Scientist: The target is a bacterial NifU-related protein, with this sequence: MSLSDSLYKEVILDHYQNPRFRGKLESADLYEHGINPLCGDELELTINLDGNRITEIRVTGKGCSISQASGSMMAESIYGKTIAEAKDIILRFKNMILEDQDPKFDEGLEDLESMESVKKIPARIKCAVLPWNTLERAFLQLPR

The starting minibinder is: HRRSFEEVIQEMIDLVREQGKDNPDDEDAYYIIDILREMLGADSEEDYQSAVSRIVEIIDSGFFKRYPGGDKFEVLMDLYFIEGYDLLRERHR

Structure prediction before any mutation:
Amino acid sequence: MSLSDSLYKEVILDHYQNPRFRGKLESADLYEHGINPLCGDELELTINLDGNRITEIRVTGKGCSISQASGSMMAESIYGKTIAEAKDIILRFKNMILEDQDPKFDEGLEDLESMESVKKIPARIKCAVLPWNTLERAFLQLPR
Amino acid sequence: HRRSFEEVIQEMIDLVREQGKDNPDDEDAYYIIDILREMLGADSEEDYQSAVSRIVEIIDSGFFKRYPGGDKFEVLMDLYFIEGYDLLRERHR
Repeated sequence: MSLSDSLYKEVILDHYQNPRFRGKLESADLYEHGINPLCGDELELTINLDGNRITEIRVTGKGCSISQASGSMMAESIYGKTIAEAKDIILRFKNMILEDQDPKFDEGLEDLESMESVKKIPARIKCAVLPWNTLERAFLQLPR
Repeated sequence: HRRSFEEVIQEMIDLVREQGKDNPDDEDAYYIIDILREMLGADSEEDYQSAVSRIVEIIDSGFFKRYPGGDKFEVLMDLYFIEGYDLLRERHR
């Protein structure tokens, strides 16, 4: 196996071909729409909460394979988490991609590290972060 | 036997060329093949990333959707661009 690339490719391809939580909730506590103006990638995010915990999430949209796989990874990572935990995951993911920081993901979050390899294609970095920016904006709708 | 970056890019060149046989005046096909060849022959990270950026624009325009299996083809290209970058860096160590 080459140094790094076939494992990350398999993870990204799996999330593209078998997207987790794909769809749209008929009724949602949070709704947000993300658009990447450079390439026209779009996604819709619908979320239901029980207190501070994310109990339902669905992601749908259109765009490049990187944005779709990233949306699948995002939904899987935050399902069942609290808002505070999800905000921490957002921060670590974005710092991994944008600030070149070690995210220290473990315990079921290891798939997220596959997206670090997208930094090697600068034209696709915004595709990788689009779902996460959308989620962050959705959380701004919450009261303090 | 896992396919190499070069084999996948050559398969893409062959696919675009084969579709062009039915439309020999397809200047888009010639342009795309030239970019793919620039990618294979790139000697610098800058030249490689320039070729990748142009192919990404073509992917985003929907050009490859005219081919059978074009959506899957687009996914494979994005993933193999990472491998090609690593191979370029290994050659220049």

Colleague: All structures and binding effects here are computed predictions, not experimental measurements.

Scientist: The first step is D78N. Binder Asp78 hydrogen-bonds to target Ser65 and forms a salt bridge with Arg124. Should this edit go into affinity maturation?

Colleague: No, it is predicted to undermine binding, so the starting design stays. The variant cannot be placed reliably on the target. Asparagine has a similar size but no charge, so losing the salt bridge is the likely cost.

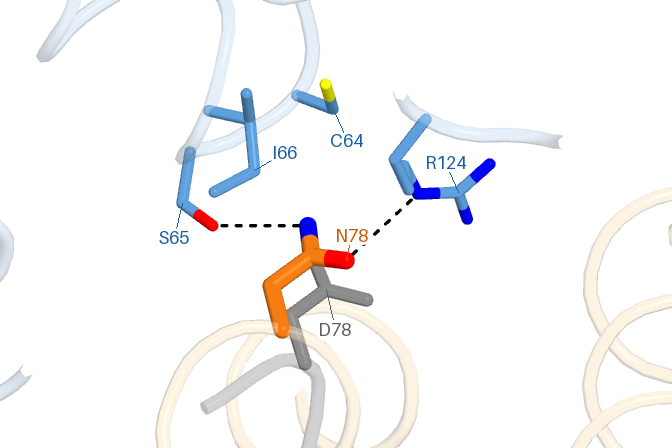
Binder edit D78N, with the old side chain gray, the new one orange, and target Cys64, Ser65, Ile66 and Arg124 blue. The close-ups each come from a single predicted structure, whose polar contacts are dashed; some don't hold up in repeat predictions, and the text doesn't count them.

Scientist: Next come Q49N and I82F. Binder Gln49 hydrogen-bonds to the backbone of target Lys120, and binder Ile82 rests against target Ser117, Lys120 and Ile121. Is it true that predicted recognition suffers?

Colleague: True, and severely. The modelled placement is too uncertain to read contacts from. Asparagine may not reach the backbone, or phenylalanine may crowd the site, but the effects cannot be separated.

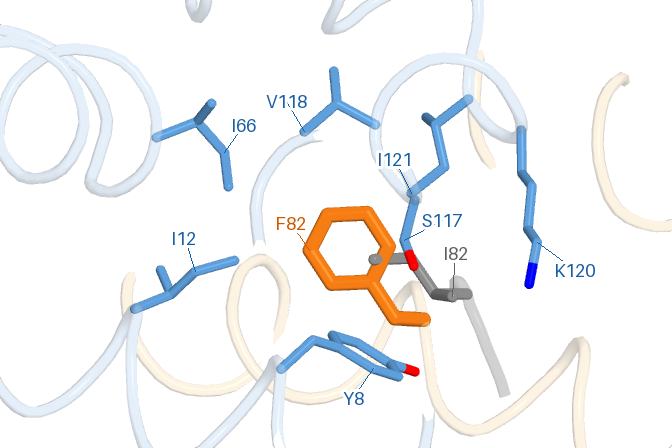
Binder edit I82F among target Tyr8, Ser117, Lys120 and Ile121.

Scientist: Now Q49N, shortening that same partner of target Lys120, comes with V56M. Binder Val56, in helix 3, touches target Ala123. Does the variant retain, exceed or fall short of the starting design's predicted binding?

Colleague: It falls far short in the prediction, again without a dependable placement. Sharing Q49N with the previous step makes that edit a suspect, though methionine could also be too long here.

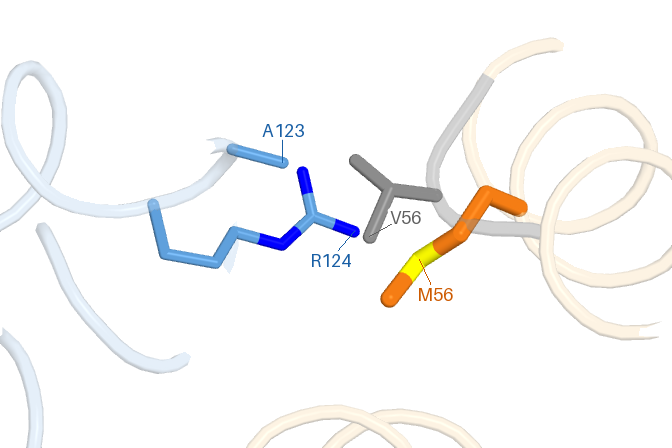
Binder edit V56M beside target Ala123 and Arg124.

Scientist: Judge D78Q with D86Y, both in helix 4. Binder Asp78 and Asp86 form salt bridges with target Arg124 and Lys120, respectively. Does predicted binding drop?

Colleague: No, it is expected to hold about steady, and the starting design stays. Binder Gln78 touches target Ile66 and hydrogen-bonds to Arg124, while binder Tyr86 lies against target Tyr8 and Lys120. These contacts may offset the lost salt bridges. So charge at position 78 is not indispensable, perhaps because glutamine reaches farther than asparagine.

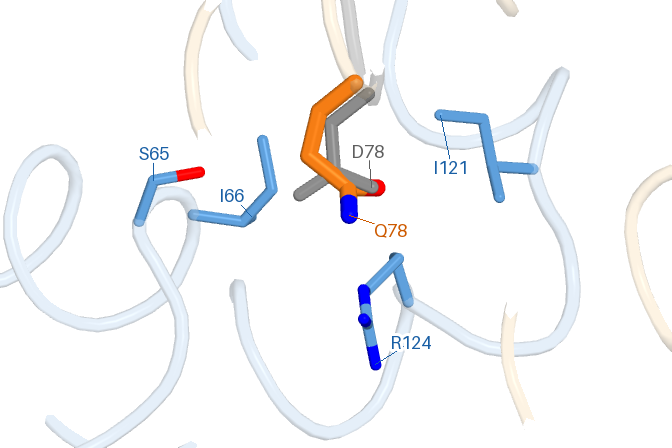
Binder edit D78Q near target Ser65, Ile66, Ile121 and Arg124.

Scientist: Binder Phe63 sits in a loop with no lasting target contact. Would F63R be a predicted gain or loss for binding?

Colleague: A large predicted gain, making this the best design so far. Arg63 does not engage the target either. Elsewhere, binder Gln49 now meets target Pro122, binder Asp71 meets target Tyr16, and binder Arg3 approaches the similarly charged target Lys9. The benefit looks indirect, perhaps through how the loop positions the helices.

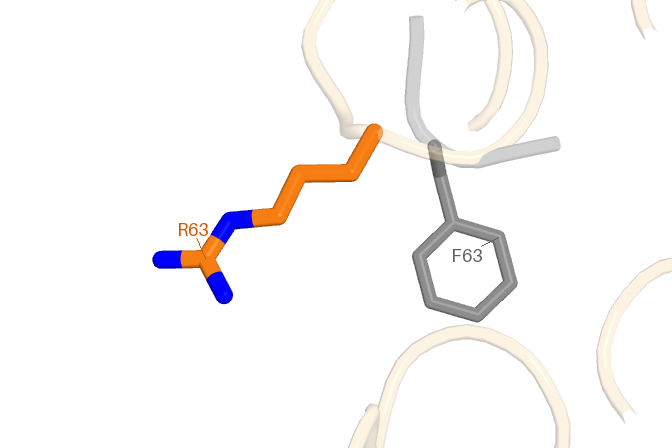
Binder edit F63R, with no target residue close enough to draw.

Scientist: Binder Arg3, in a loop, is near target Lys9, while binder Leu87, in helix 4, makes no regular target contact. Should R3H with L87K go into affinity maturation?

Colleague: No, predicted binding is much weaker. Neither new residue engages the target, and binder Asp71 and Lys72 lose contacts around target Tyr16 and Ser65. Any relief of charge repulsion seems outweighed, possibly because Leu87 supports the binder's own fold.

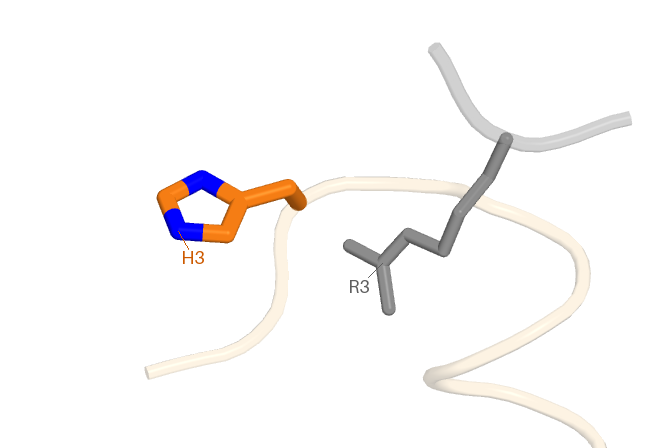
Binder edit R3H, with the old binder overlaid on the new pose and no target residue close enough to draw.

Scientist: Take E83R with E90G in helix 4. Binder Glu83 forms a salt bridge with target Lys9, and binder Glu90 grazes target Met1. Suppose I say these impair predicted recognition. True?

Colleague: True, recognition is predicted to weaken. Neither replacement keeps a target contact. Arginine puts a positive charge where the target's lysine probably prefers a negative one, and glycine may also loosen the helix.

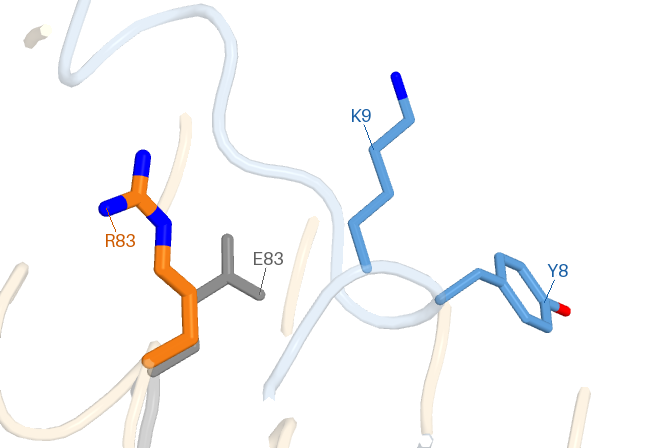
Binder edit E83R beside target Tyr8 and Lys9.

Scientist: V56I enlarges the binder residue touching target Ala123, and R63F restores the original loop residue away from the target. How does predicted binding compare with the best design so far?

Colleague: It is predicted to fall far short. Binder Ile56 reaches target Arg124 as well as Ala123, but the contacts that arrived with F63R disappear. Undoing that edit could explain the loss, so this says little about isoleucine itself.

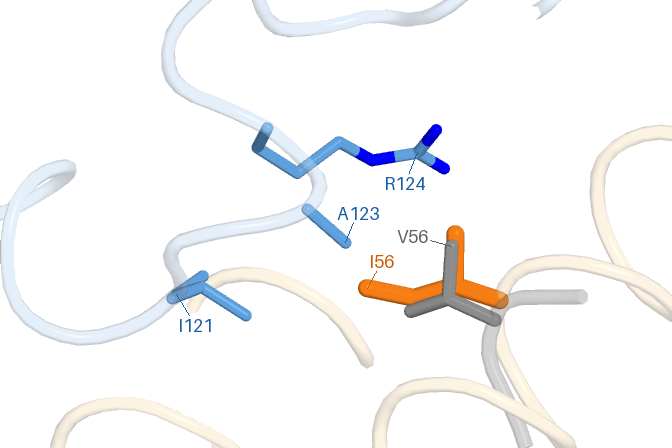
Binder edit V56I near target Ile121, Ala123 and Arg124.

Scientist: Judge V52E with E83Q. Binder Val52, in helix 3, only brushes target Ile121, and binder Glu83 pairs with target Lys9. Does modelled binding drop?

Colleague: Yes, it drops sharply in the prediction. Binder Glu52 lies against target Ile121, and binder Gln83 hydrogen-bonds to target Lys9 without the salt bridge. Placing a charge against a hydrophobic side chain may be costly, as may giving up the ion pair.

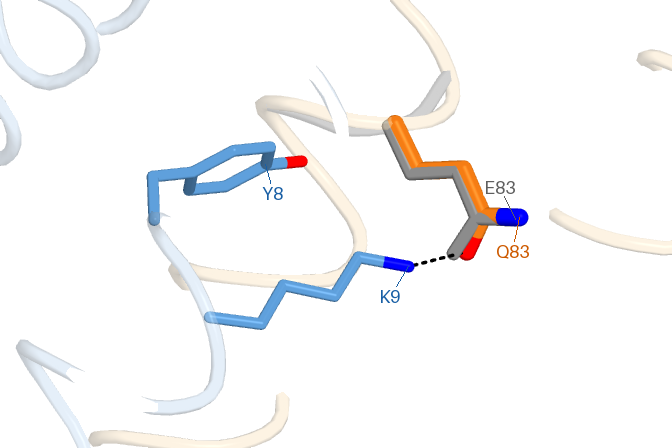
Binder edit E83Q beside target Tyr8 and Lys9.

Scientist: Now D71G and E74Q, early in helix 4. Binder Asp71 touches target Tyr16 and makes a backbone hydrogen bond to Ser65. Binder Glu74 touches target Cys64, hydrogen-bonds to Ser65 and forms a salt bridge with Arg124. A predicted gain or loss?

Colleague: A predicted gain, and both edits join Arg63 in the best design so far. Binder Gly71 loses the target Tyr16 contact but keeps the backbone bond. Binder Gln74 gives up the salt bridge, yet still touches target Cys64 and bonds to Ser65's backbone and side chain. Perhaps this patch suits neutral groups, which shed water more easily, though neither edit can be credited alone.

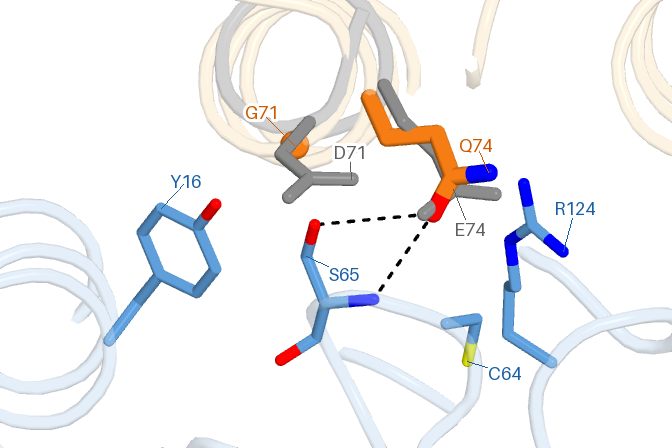
Binder edits E74Q and D71G near target Tyr16, Cys64, Ser65 and Arg124.

Scientist: Binder Gln49 bonds to the backbone of target Lys120 and touches Pro122, while binder Val52 brushes target Ile121. Should Q49L with V52Q be carried forward?

Colleague: Yes, the pair is predicted to boost binding and joins the best design so far. Binder Leu49 only skims target Lys120 and Pro122, but binder Gln52 takes over the backbone hydrogen bond and rests against target Ile121. Moving the glutamine about one turn along helix 3 may let it combine bonding and packing more effectively.

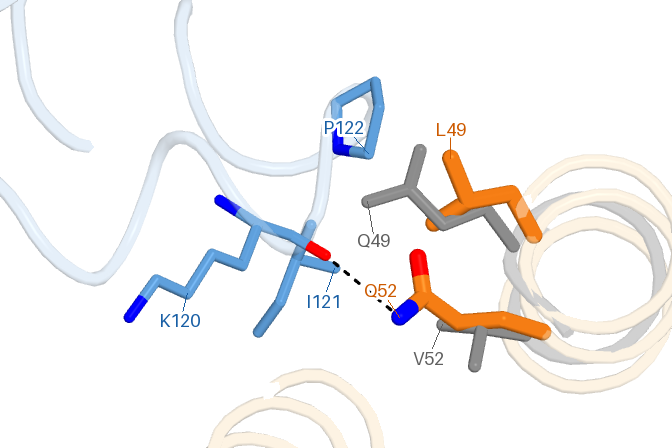
Binder edits Q49L and V52Q beside target Lys120, Ile121 and Pro122.

Scientist: Q52N shortens that new partner of target Lys120, and I82P replaces the binder residue nestled among target Tyr8, Ser117, Lys120 and Ile121. Is it true that predicted recognition is impaired?

Colleague: True, the predicted loss is large. Binder Asn52 loses its hold, and Pro82 scarcely reaches target Ile121. The binder shifts, losing backbone bonds at target Tyr16 and Ser65. Proline probably distorts helix 4 while removing hydrophobic contact, and asparagine may be too short.

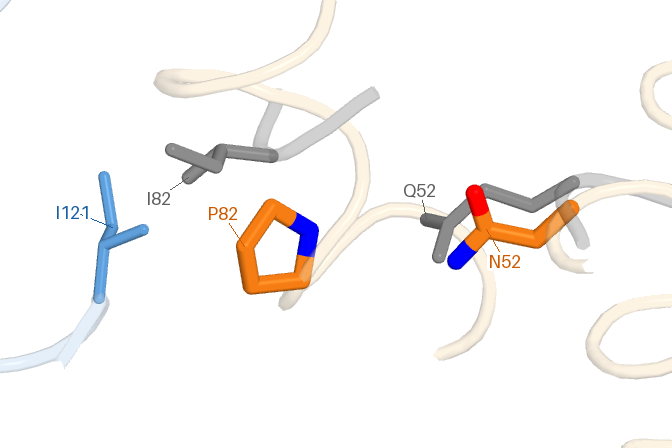
Binder edits I82P and Q52N with target Ile121, the old binder overlaid on the new pose.

Scientist: Consider R3K with Q52A. Binder Arg3 is near target Lys9, and binder Gln52 engages target Lys120 and Ile121. Does predicted binding match, exceed or fall short of the best design so far?

Colleague: It is expected to fall far short. Neither new residue stays in contact with the target. Alanine's side chain cannot supply the hydrogen bond, which seems the likelier cause, since R3K preserves the charge.

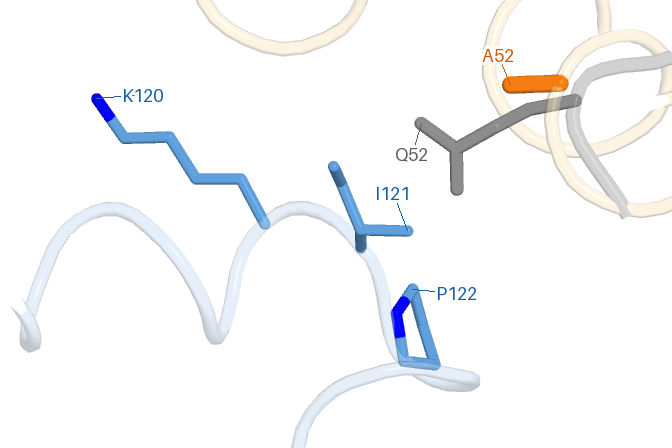
Binder edit Q52A near target Lys120, Ile121 and Pro122.

Scientist: Judge I59L with R93Q. Neither binder Ile59, in helix 3, nor Arg93, at the chain's end, has a persistent target contact. Does computed binding drop?

Colleague: No, computed binding holds about steady, and the edits are not kept. Both positions stay off the interface, which probably explains the tolerance, although binder Gln74 loses a contact with target Arg124.

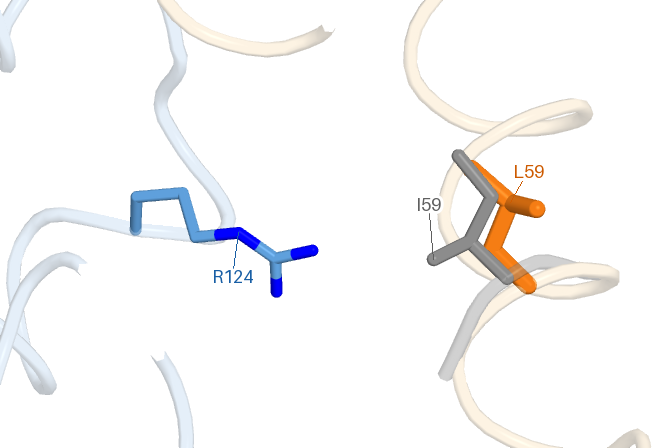
Binder edit I59L with target Arg124.

Scientist: Would L87A alone be a predicted gain or loss? Binder Leu87 still has no lasting contact with the target.

Colleague: A large predicted loss. Ala87 does not engage the target either, yet binder Gly71 and Lys72 lose their backbone bonds to target Ser65 and Tyr16. The variant containing L87K loses bonds at the same places, suggesting that leucine helps hold helix 4 in position from within the binder.

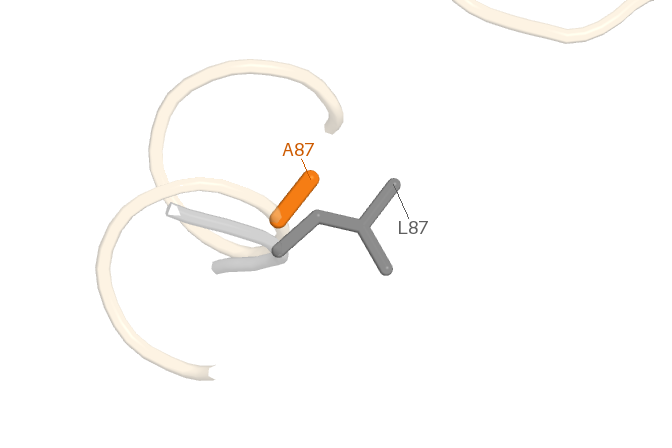
Binder edit L87A, with no target residue close enough to draw.

Scientist: Binder Ser61, in helix 3, is off the interface, and binder Lys72 makes that backbone bond to target Tyr16. Should S61I with K72Q go into affinity maturation?

Colleague: They are optional: predicted binding is about the same, so the best design so far stands. Binder Ile61 remains off the interface, while Gln72 keeps the backbone bond and adds a hydrogen bond to target Gln17. That addition may gain little because it replaces bonds to water.

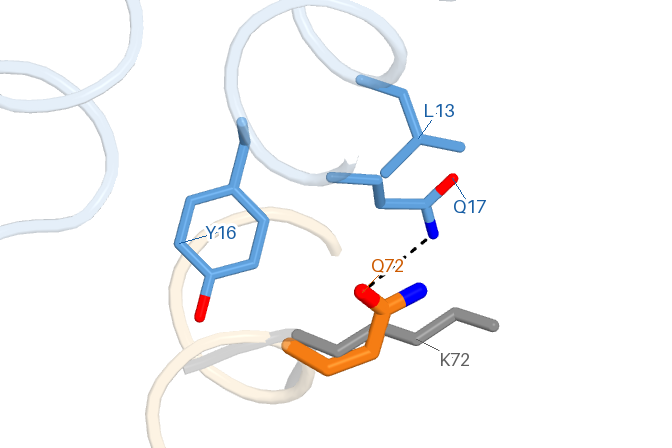
Binder edit K72Q near target Leu13, Tyr16 and Gln17.

Scientist: Now V75L comes with L87A. Binder Val75, in helix 4, touches target Tyr16 and Ser65, whereas binder Leu87 has no target partner. These impair predicted recognition: true?

Colleague: True, it is predicted to suffer greatly. Binder Leu75 additionally reaches target Ile12, Leu13 and Ile66, but the binder shifts and its Gln52 lets go of target Lys120 and Ile121. L87A alone already gives a large predicted loss, so V75L cannot be assigned the blame.

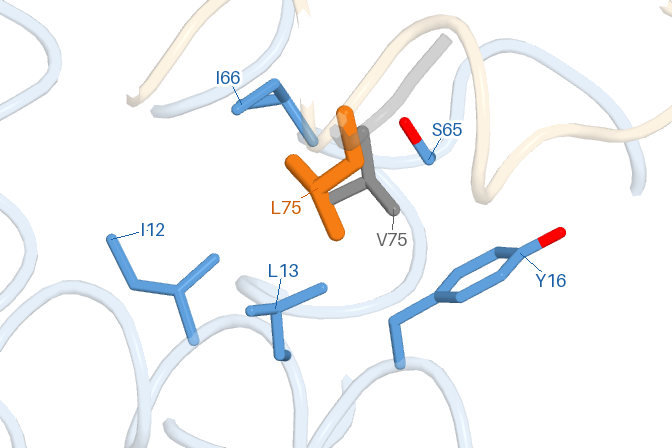
Binder edit V75L among target Ile12, Leu13, Tyr16, Ser65 and Ile66.

Scientist: Take Q52M with Q74F. Binder Gln52 engages target Lys120 and Ile121, while binder Gln74 bonds to target Ser65 and touches Cys64 and Arg124. Is predicted binding above, below or level with the best design so far?

Colleague: Far below, in the prediction. Binder Met52 still touches target Ile121 but lacks the hydrogen bond, and binder Phe74 only grazes target Ser65. Binder Lys72, Phe81 and Glu83 also lose contacts. These hydrophobic replacements probably leave the target's polar groups without partners.

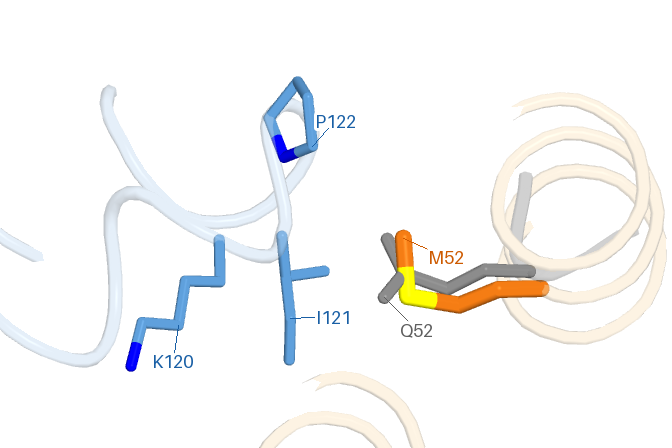
Binder edit Q52M beside target Lys120, Ile121 and Pro122.

Scientist: Which design is best overall?

Colleague: The one carrying Q49L, V52Q, F63R, D71G and E74Q. It is predicted to bind far better than the start, with a confidently modelled interface. Its sequence is: HRRSFEEVIQEMIDLVREQGKDNPDDEDAYYIIDILREMLGADSEEDYLSAQSRIVEIIDSGRFKRYPGGGKFQVLMDLYFIEGYDLLRERHR

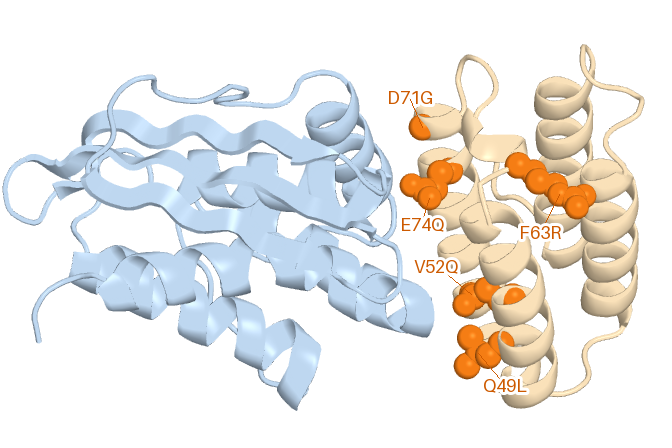
The final complex, with the target pale blue, the binder pale orange and the side chains that differ from the start as orange spheres.

Scientist: What does this target want from a binder?

Colleague: The predictions favor an interface carried by binder helix 4. Its hydrophobic Val75, Leu76, Leu79, Phe81 and Ile82 cover target Tyr8, Ile12, Leu13, Tyr16 and Ile121. Acidic binder residues meet the surrounding positive charges: Asp60 and Asp78 pair with target Arg124, Glu83 with target Lys9, and Asp86 with target Lys120, though Gln78 with Tyr86 is tolerated.

They also favor long, neutral hydrogen-bonding side chains: binder Gln52 for the backbone of target Lys120, and binder Gln74 for target Ser65, accompanied by binder Leu49 and Gly71. Away from the interface, binder Arg63 and Leu87 both matter.

The clearest binder residues to avoid are Asn78, Phe63 and Ala87. Less certainly, because the edits come in pairs, the predictions disfavor short, charged or hydrophobic residues at binder position 52, phenylalanine at 74, proline or phenylalanine at 82, and losing the negative charge at 83.